# Ranking nanobody variants against a PTS transporter IIB subunit

The target was subunit IIB of the glucose/maltose/N-acetylglucosamine-specific PTS transporter from Actinomycetes.

Target sequence: MADDRAEKILAAIGGADNIIEIEPCITRLRCELEDGSQVDEAALKAIGAHGVIRAGNVVQIIVGPEADTIASDIEDLL

Starting nanobody, numbered sequentially along the chain: EVQLVESGGGLVQPGGSLRLSCAASGFLIGLWYMSWVRQAPGKGLEWIGRILSRGHTDYNPSLKSLVTISRDNSKNTLYLQMNSLRAEDTATYYCARTIDELGRPGRGRKAYWGQGTTVTVSS

Backbone model:
């Protein structure tokens, strides 16, 4: 279920206090983080992410067509 | 609503041990930085330590050998284990969400505090 993934994704990117901004874009979650080194890429792929693109403290997680739903579910956890 | 309720305080003899609990509601503690802070009578706030979302703990170096922070995410509860207690450890102990080692909330986040639980170390 997408809501179960939202909790796991949020934990894998360092939790709520590590989040500056999360924004869905088509199939991606674009995450601006306080500390990008807290991203656990292996955990994200185990959850089902198709790819993880990190440039410093900006991380894009390719989650597929449910990106908007997952982003909304993450925001509900914040 | 976000709520934090500390418990487990009381009177303890010098050299004793005590475990404080902080029951959280309205959010999942495993997804937030959680902290313990204390305030001795007539003193300012003293940061004890925190547990990060991924489970790493940071402690005030002067207290590191005396305290252990842990949590049980299934019970949504934060713990502070204190050992070898002294009279100077007499204080009101608070748990907090989103408080750094300088006592400030994280960027753009609101800090939440419990009401505190009082520990008295005395013969």
């Amino acid at each position: 279920m997408a809501d179960d993934r939202a909790e796991k994704i949020l934990a894998a990117i360092g939790g709520a206090d590590n989040i500056i901004e999360i924004e869905p874009c088509i199939t991606r979650l674009r995450c601006e983080l306080e500390d990008g080194s807290q991203v656990d890429e292996a955990a994200l792929k185990a959850i089902g992410a198709h790819g993880v693109i990190r440039a410093g403290n900006v991380v894009q997680i390719i989650v597929g067509p449910e990106a908007d739903t997952i982003a909304s579910d993450i925001e509900d956890l914040l | 609503e976000v709520q934090l309720v500390e418990s487990g305080g009381g009177l303890v003899q010098p050299g004793g041990s005590l475990r404080l609990s902080c029951a959280a509601s309205g959010f999942l503690i495993g997804l937030w930085y959680m902290s313990w802070v204390r305030q001795a009578p007539g003193k300012g706030l003293e940061w004890i330590g925190r547990i990060l979302s991924r489970g790493h703990t940071d402690y005030n170096p002067s207290l590191k050998s005396l305290v252990t922070i842990s949590r049980d995410n299934s019970k949504n509860t934060l713990y502070l284990q204190m050992n070898s207690l002294r009279a100077e450890d007499t204080a009101t102990y608070y748990c907090a969400r989103t408080i750094d080692e300088l006592g400030r909330p994280g960027r753009g986040r609101k800090a939440y505090w419990g009401q505190g639980t009082t520990v008295t170390v005395s013969s």

All structures and mutation effects below came from comparing computed models of the complex, and none was measured.

## The CDR1 and CDR2 face

The first candidate carried R54H in the binder's CDR2, where the arginine lay against target G14 and formed a salt bridge with target D40. The mutation was predicted to be neutral, so the starting nanobody remained the reference, the best design so far. H54 leaned on target Q38 instead, and binder S53 gained a hydrogen bond to the target's G14 backbone, which may have offset the lost charge pair.

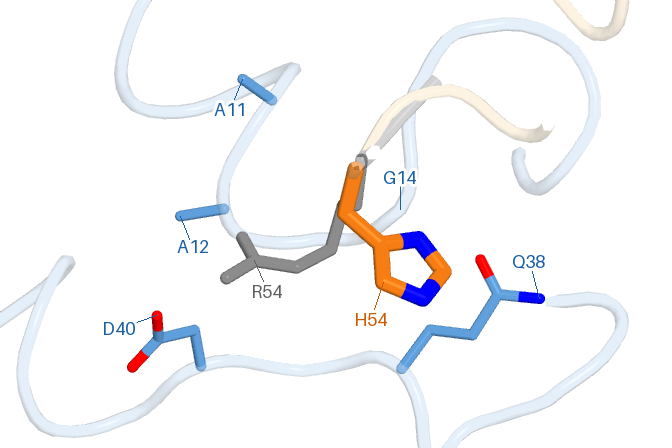
R54H, with the old side chain in gray, the new one in orange and target residues including G14, Q38 and D40 in blue. Dashes in these pictures mark polar contacts in a single prediction; the text follows the consensus of the predictions, so the two can differ.

Y33F+R109I changed two hydrogen-bonding residues. Binder Y33 touched target D17, bonded to it through the backbone and also bonded to target Q38, while binder R109 bonded to the target backbone at A16 and I19. Predicted affinity fell sharply. The nanobody could not be placed with confidence, and although lost polar groups were a plausible cause, neither mutation could be singled out.

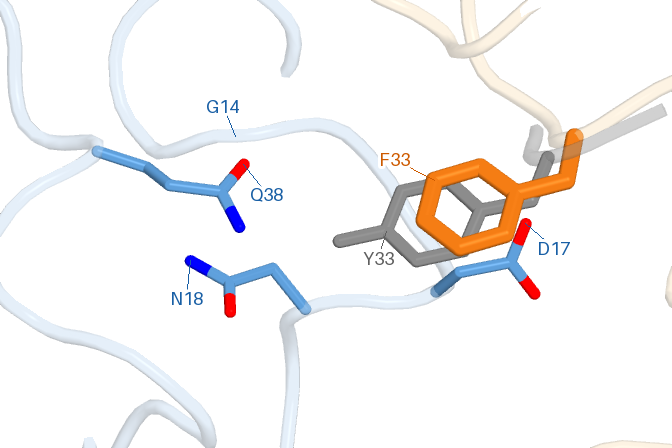
Y33F beside target G14, D17, N18 and Q38.

W32I replaced the CDR1 tryptophan that rested on target A16, D17 and L78. This candidate scored far below the reference and gave no reliable binding geometry. Isoleucine is hydrophobic too, but it probably could not span the surface covered by the broad indole ring.

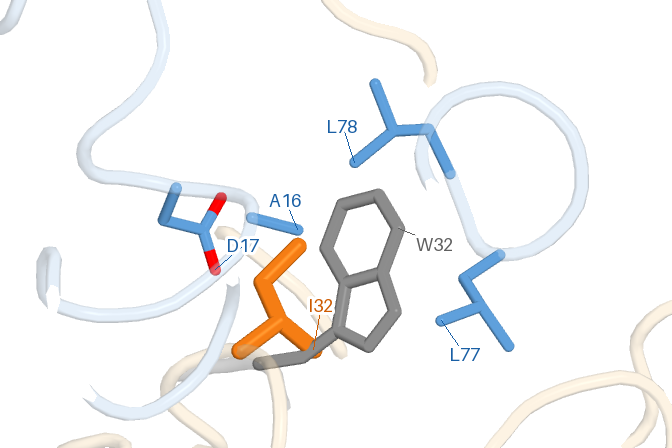
W32I overlaid on the reference pose, with target A16, D17, L77 and L78.

L31F+R54L altered both loops. Binder L31 sat against target L10 and A11 and shared a backbone hydrogen bond with target A16, while binder R54 paired with target D40. Predicted binding was much weaker, with no dependable model of the complex. Extra bulk at 31, the missing charge at 54, or both could have been responsible.

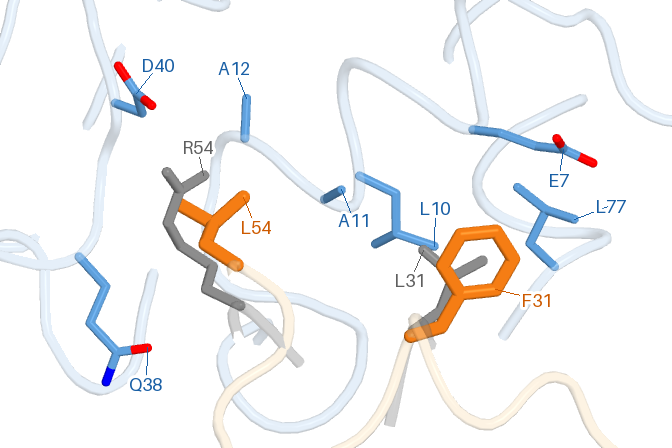
L31F+R54L, with target residues including L10, A11, Q38 and D40.

S53N enlarged a CDR2 serine that only grazed target A11, G14 and G15. It was predicted to be deleterious. The uncertain placement left no contacts to interpret, but a polar amide may have been costly to bury against alanine and glycines.

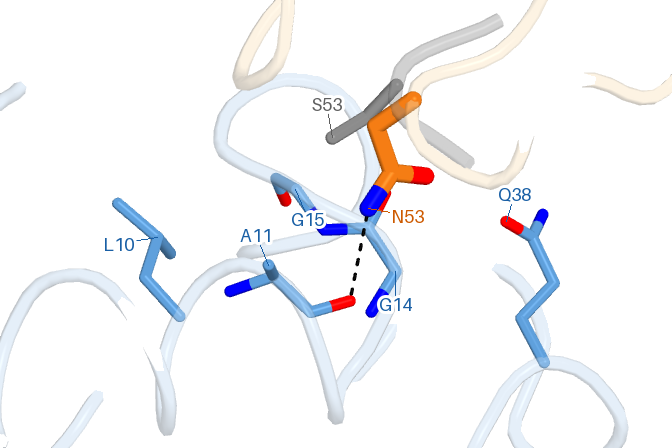
S53N near target A11, G14 and G15.

With W32Q, glutamine took the place of the indole lying over target A16, D17 and L78. Predicted affinity fell steeply, and the binding mode was unresolved. Glutamine can donate a hydrogen bond as tryptophan can, so the missing feature was more likely the large, flat packing surface.

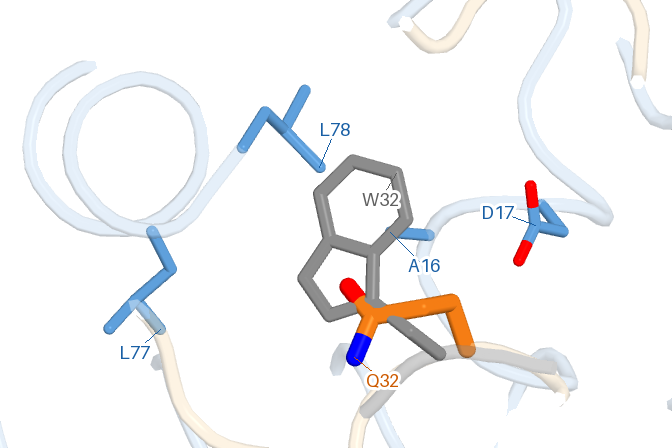
W32Q superimposed on the reference pose, beside target A16, D17, L77 and L78.

W32Y+Y33F exchanged neighboring CDR1 aromatics, the first in contact with target A16, D17 and L78, the second with target D17 and Q38. The pair scored far below the reference and yielded no trustworthy complex. Keeping a ring at each position was apparently insufficient, though the share of each mutation was unclear.

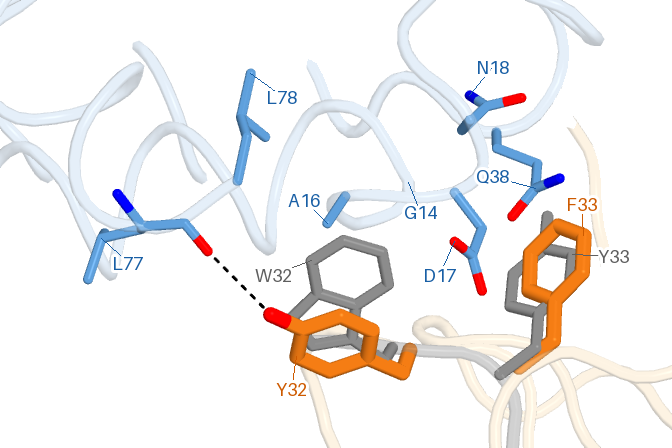
W32Y+Y33F, with target residues including A16, D17, Q38 and L78.

S53D put a carboxylate where the binder's serine had brushed target A11, G14 and G15. Predicted binding was weaker. The nanobody's position was uncertain, but aspartate would presumably have had to shed water at a patch offering no positive side chain in return.

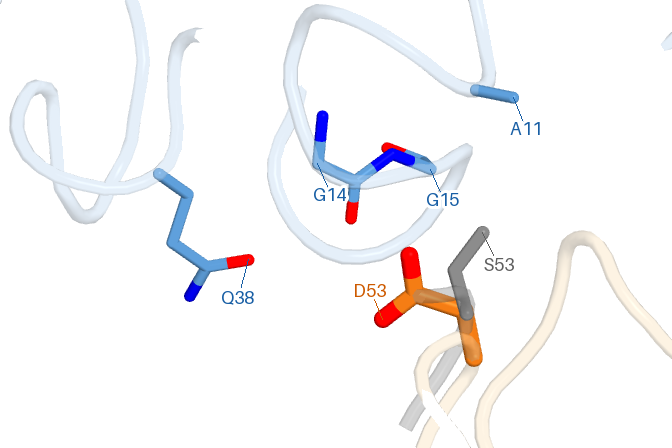
S53D beside target A11, G14, G15 and Q38.

W32L+R107T removed the tryptophan covering target A16, D17 and L78, along with a CDR3 arginine that lay against target I20 and E34. The combination was predicted to be strongly deleterious, and no convincing arrangement emerged. The result resembled the other W32 replacements, so it said little about R107 itself.

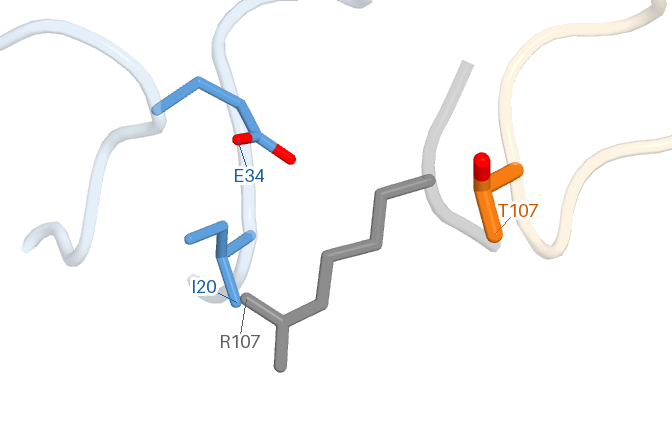
R107T laid onto the reference pose, with target I20 and E34.

Y33D introduced an acid in place of the binder tyrosine that contacted target D17 and Q38. Predicted affinity fell a long way, and the model could not settle on an orientation. Losing the ring while bringing a negative charge close to target D17 was a likely explanation.

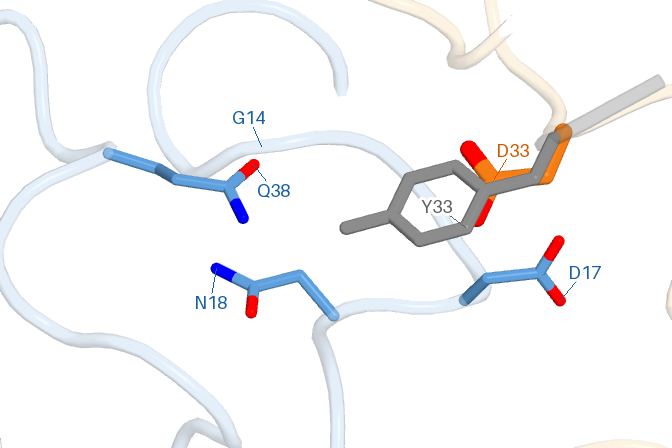
Y33D near target G14, D17, N18 and Q38.

S53V gave the binder a branched, nonpolar side chain where serine had skimmed target A11, G14 and G15. Predicted affinity rose, and this candidate became the reference. V53 packed against all three residues, while binder R54 left target G14 and gained a hydrogen bond to the target's V39 backbone. Alanine and glycines leave room for a partner to approach closely, and valine probably filled that room without the burial cost of asparagine or aspartate.

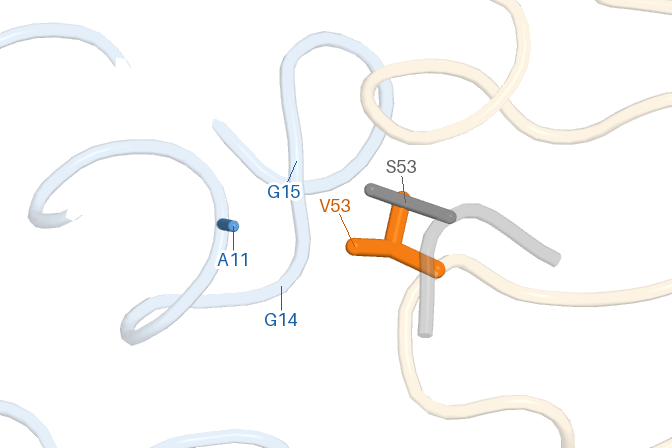
S53V with target A11, G14 and G15.

## Around target D17 and the neighboring glycines

T98Y replaced a CDR3 threonine that touched target D17 and hydrogen-bonded to it. The candidate scored level with the reference and was not kept. Y98 made only glancing contact with that aspartate, binder R54 lost a contact with target Q38, and binder R109 lost its bond to the target's I19 backbone. The contacts did not explain why these losses were tolerated.

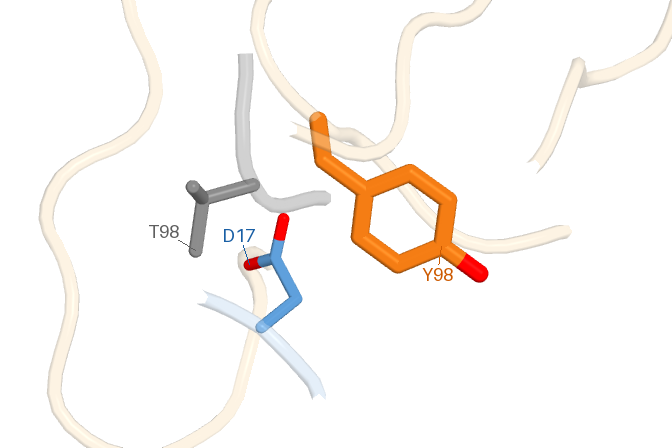
T98Y next to target D17.

Y33F was then made alone. In this reference, binder Y33 rested on target D17 and bonded to it through the backbone, with no steady bond to target Q38. Predicted binding was weaker. F33 kept the D17 contacts, while binder R54 lost its bond to target V39. The tyrosine hydroxyl seemed to matter, although no direct contact showed why.

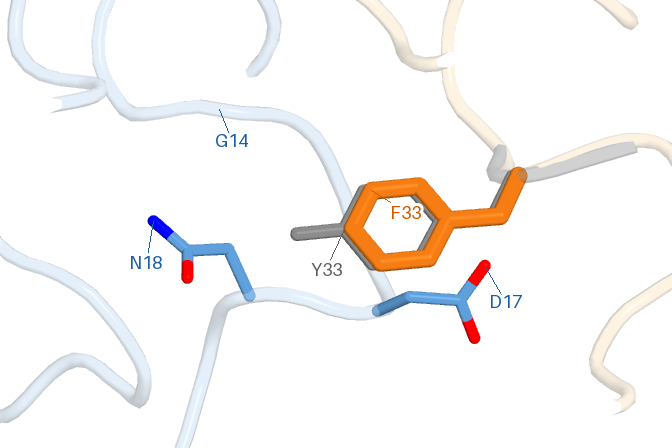
Y33F with target G14, D17 and N18.

V53T swapped a methyl for a hydroxyl on the valine nestled against target A11, G14 and G15. It scored below the reference. T53 kept that packing and added a hydrogen bond to the target's G14 backbone, while binder R54 lost its bond to target V39. Since the two side chains have similar shapes, the new bond probably did not repay the cost of burying a polar group, in keeping with serine, asparagine and aspartate here.

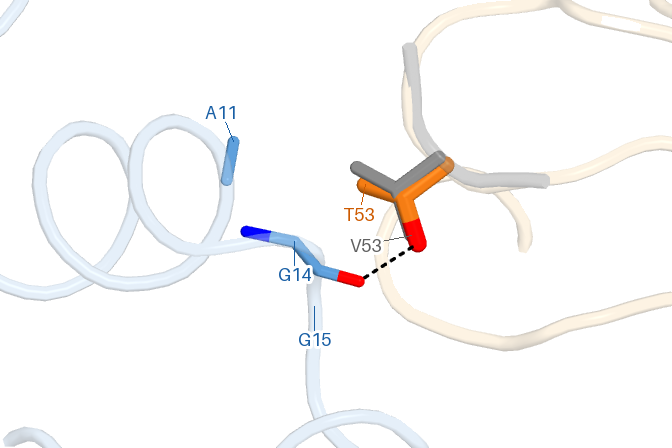
V53T beside target A11, G14 and G15.

L31F, now on its own, enlarged the leucine that met target L10 and A11 and was backbone-bonded to target A16. The mutation was predicted to be highly deleterious, leaving no credible placement. A rigid phenyl ring may have been too bulky to fit against the target helix while the backbones stayed close enough to bond.

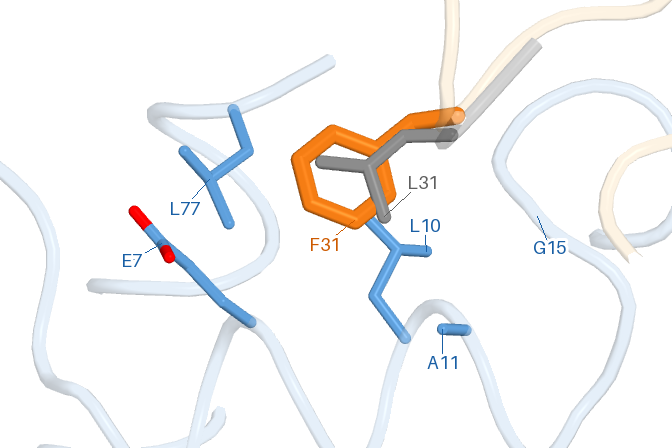
L31F among target E7, L10, A11, G15 and L77.

Y33W put a larger ring where the binder's tyrosine lay on target D17 and made a backbone hydrogen bond to it. Predicted affinity fell. W33 preserved those interactions, but binder R54 lost its contact with target Q38 and its bond to target V39. The indole may have disturbed the adjacent CDR2, and it also lacked the hydroxyl that phenylalanine had removed.

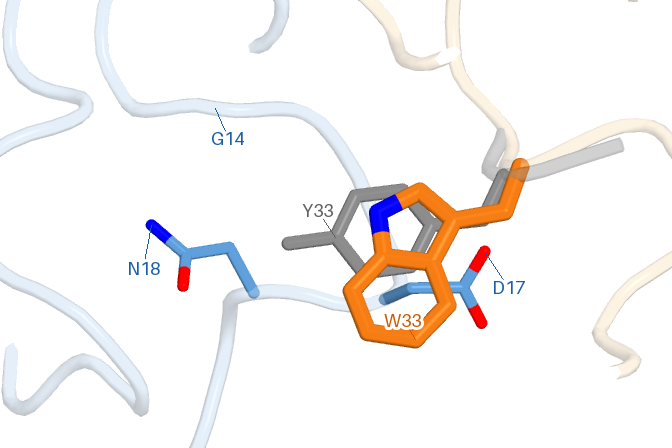
Y33W near target G14, D17 and N18.

## The CDR3 side of the interface

L102D placed a charge at a CDR3 position with no lasting target contact. Predicted binding was essentially unchanged, and the reference kept its leucine. D102 also stayed clear of the target, which probably explained why such a different side chain mattered so little.

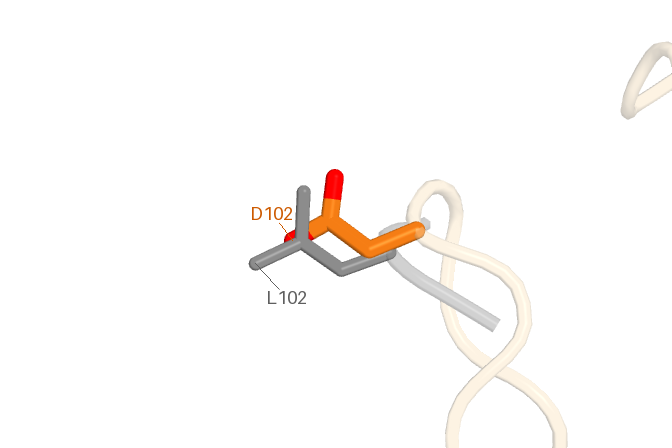
L102D, with no target residue near enough to be drawn.

R109K shortened the binder side chain that hydrogen-bonded to the target backbone at A16 and I19. It was predicted to be beneficial and joined S53V in the reference. K109 only lightly touched target A16, D17 and I19, so the contacts did not account for the gain, though its charge may have sat more favorably near D17. Binder R54 again lost its bond to target V39, suggesting that this loss alone had not caused the earlier declines.

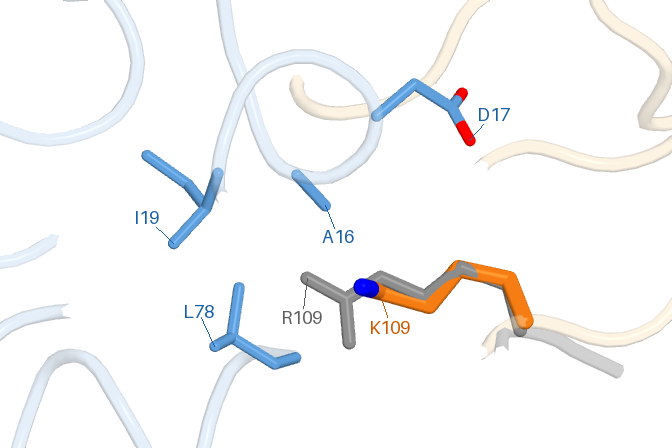
R109K with target A16, D17, I19 and L78.

T98S+G106L changed binder T98, which by now had no steady target contact, and binder G106, which just reached target D17. The candidate scored above the reference, and both mutations were kept. S98 hydrogen-bonded to that aspartate and L106 packed against it. A small donor and a nonpolar neighbor may have held it more snugly, but neither mutation was tested alone.

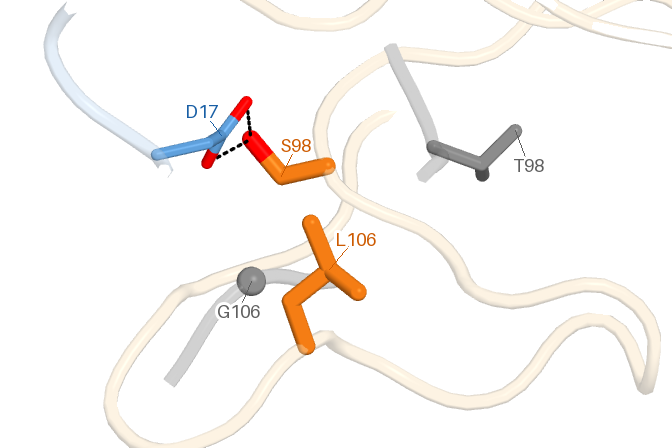
T98S+G106L around target D17.

## The interface as a whole

The best design overall was S53V+T98S+G106L+R109K. Its predicted binding was far stronger than that of the starting nanobody, and its interface was modelled with confidence.

Final sequence: EVQLVESGGGLVQPGGSLRLSCAASGFLIGLWYMSWVRQAPGKGLEWIGRILVRGHTDYNPSLKSLVTISRDNSKNTLYLQMNSLRAEDTATYYCARSIDELGRPLRGKKAYWGQGTTVTVSS

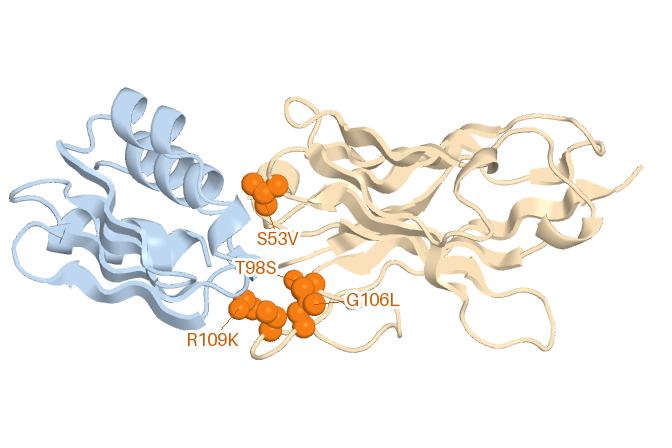
The final complex, with the target in pale blue, the binder in pale orange and side chains that differ from the start as orange spheres.

The predictions favored a binder that covered the target from E7 to I19 and surrounded D17. In the binder's CDR1, that meant leucine at 31 against the target helix, tryptophan at 32 across target A16, D17 and L78, and tyrosine at 33 on D17. Binder L28 also touched target E7 but was never varied. In CDR2, the preference at 53 was for a compact nonpolar side chain, valine, over target A11, G14 and G15.

In CDR3, the favored set was serine at 98 together with leucine at 106, plus lysine at 109, which in the final model lay against target D17 and bonded to the target's I19 backbone. Binder R54 and R107 formed salt bridges with target D40 and E34, respectively, although histidine was tolerated at 54 and R107 was never changed alone.

The predictions argued most strongly against replacing the binder's W32, putting phenylalanine at 31 or placing an acid at 33. They also disfavored phenylalanine or tryptophan at 33 and polar side chains at 53, even one that added a hydrogen bond.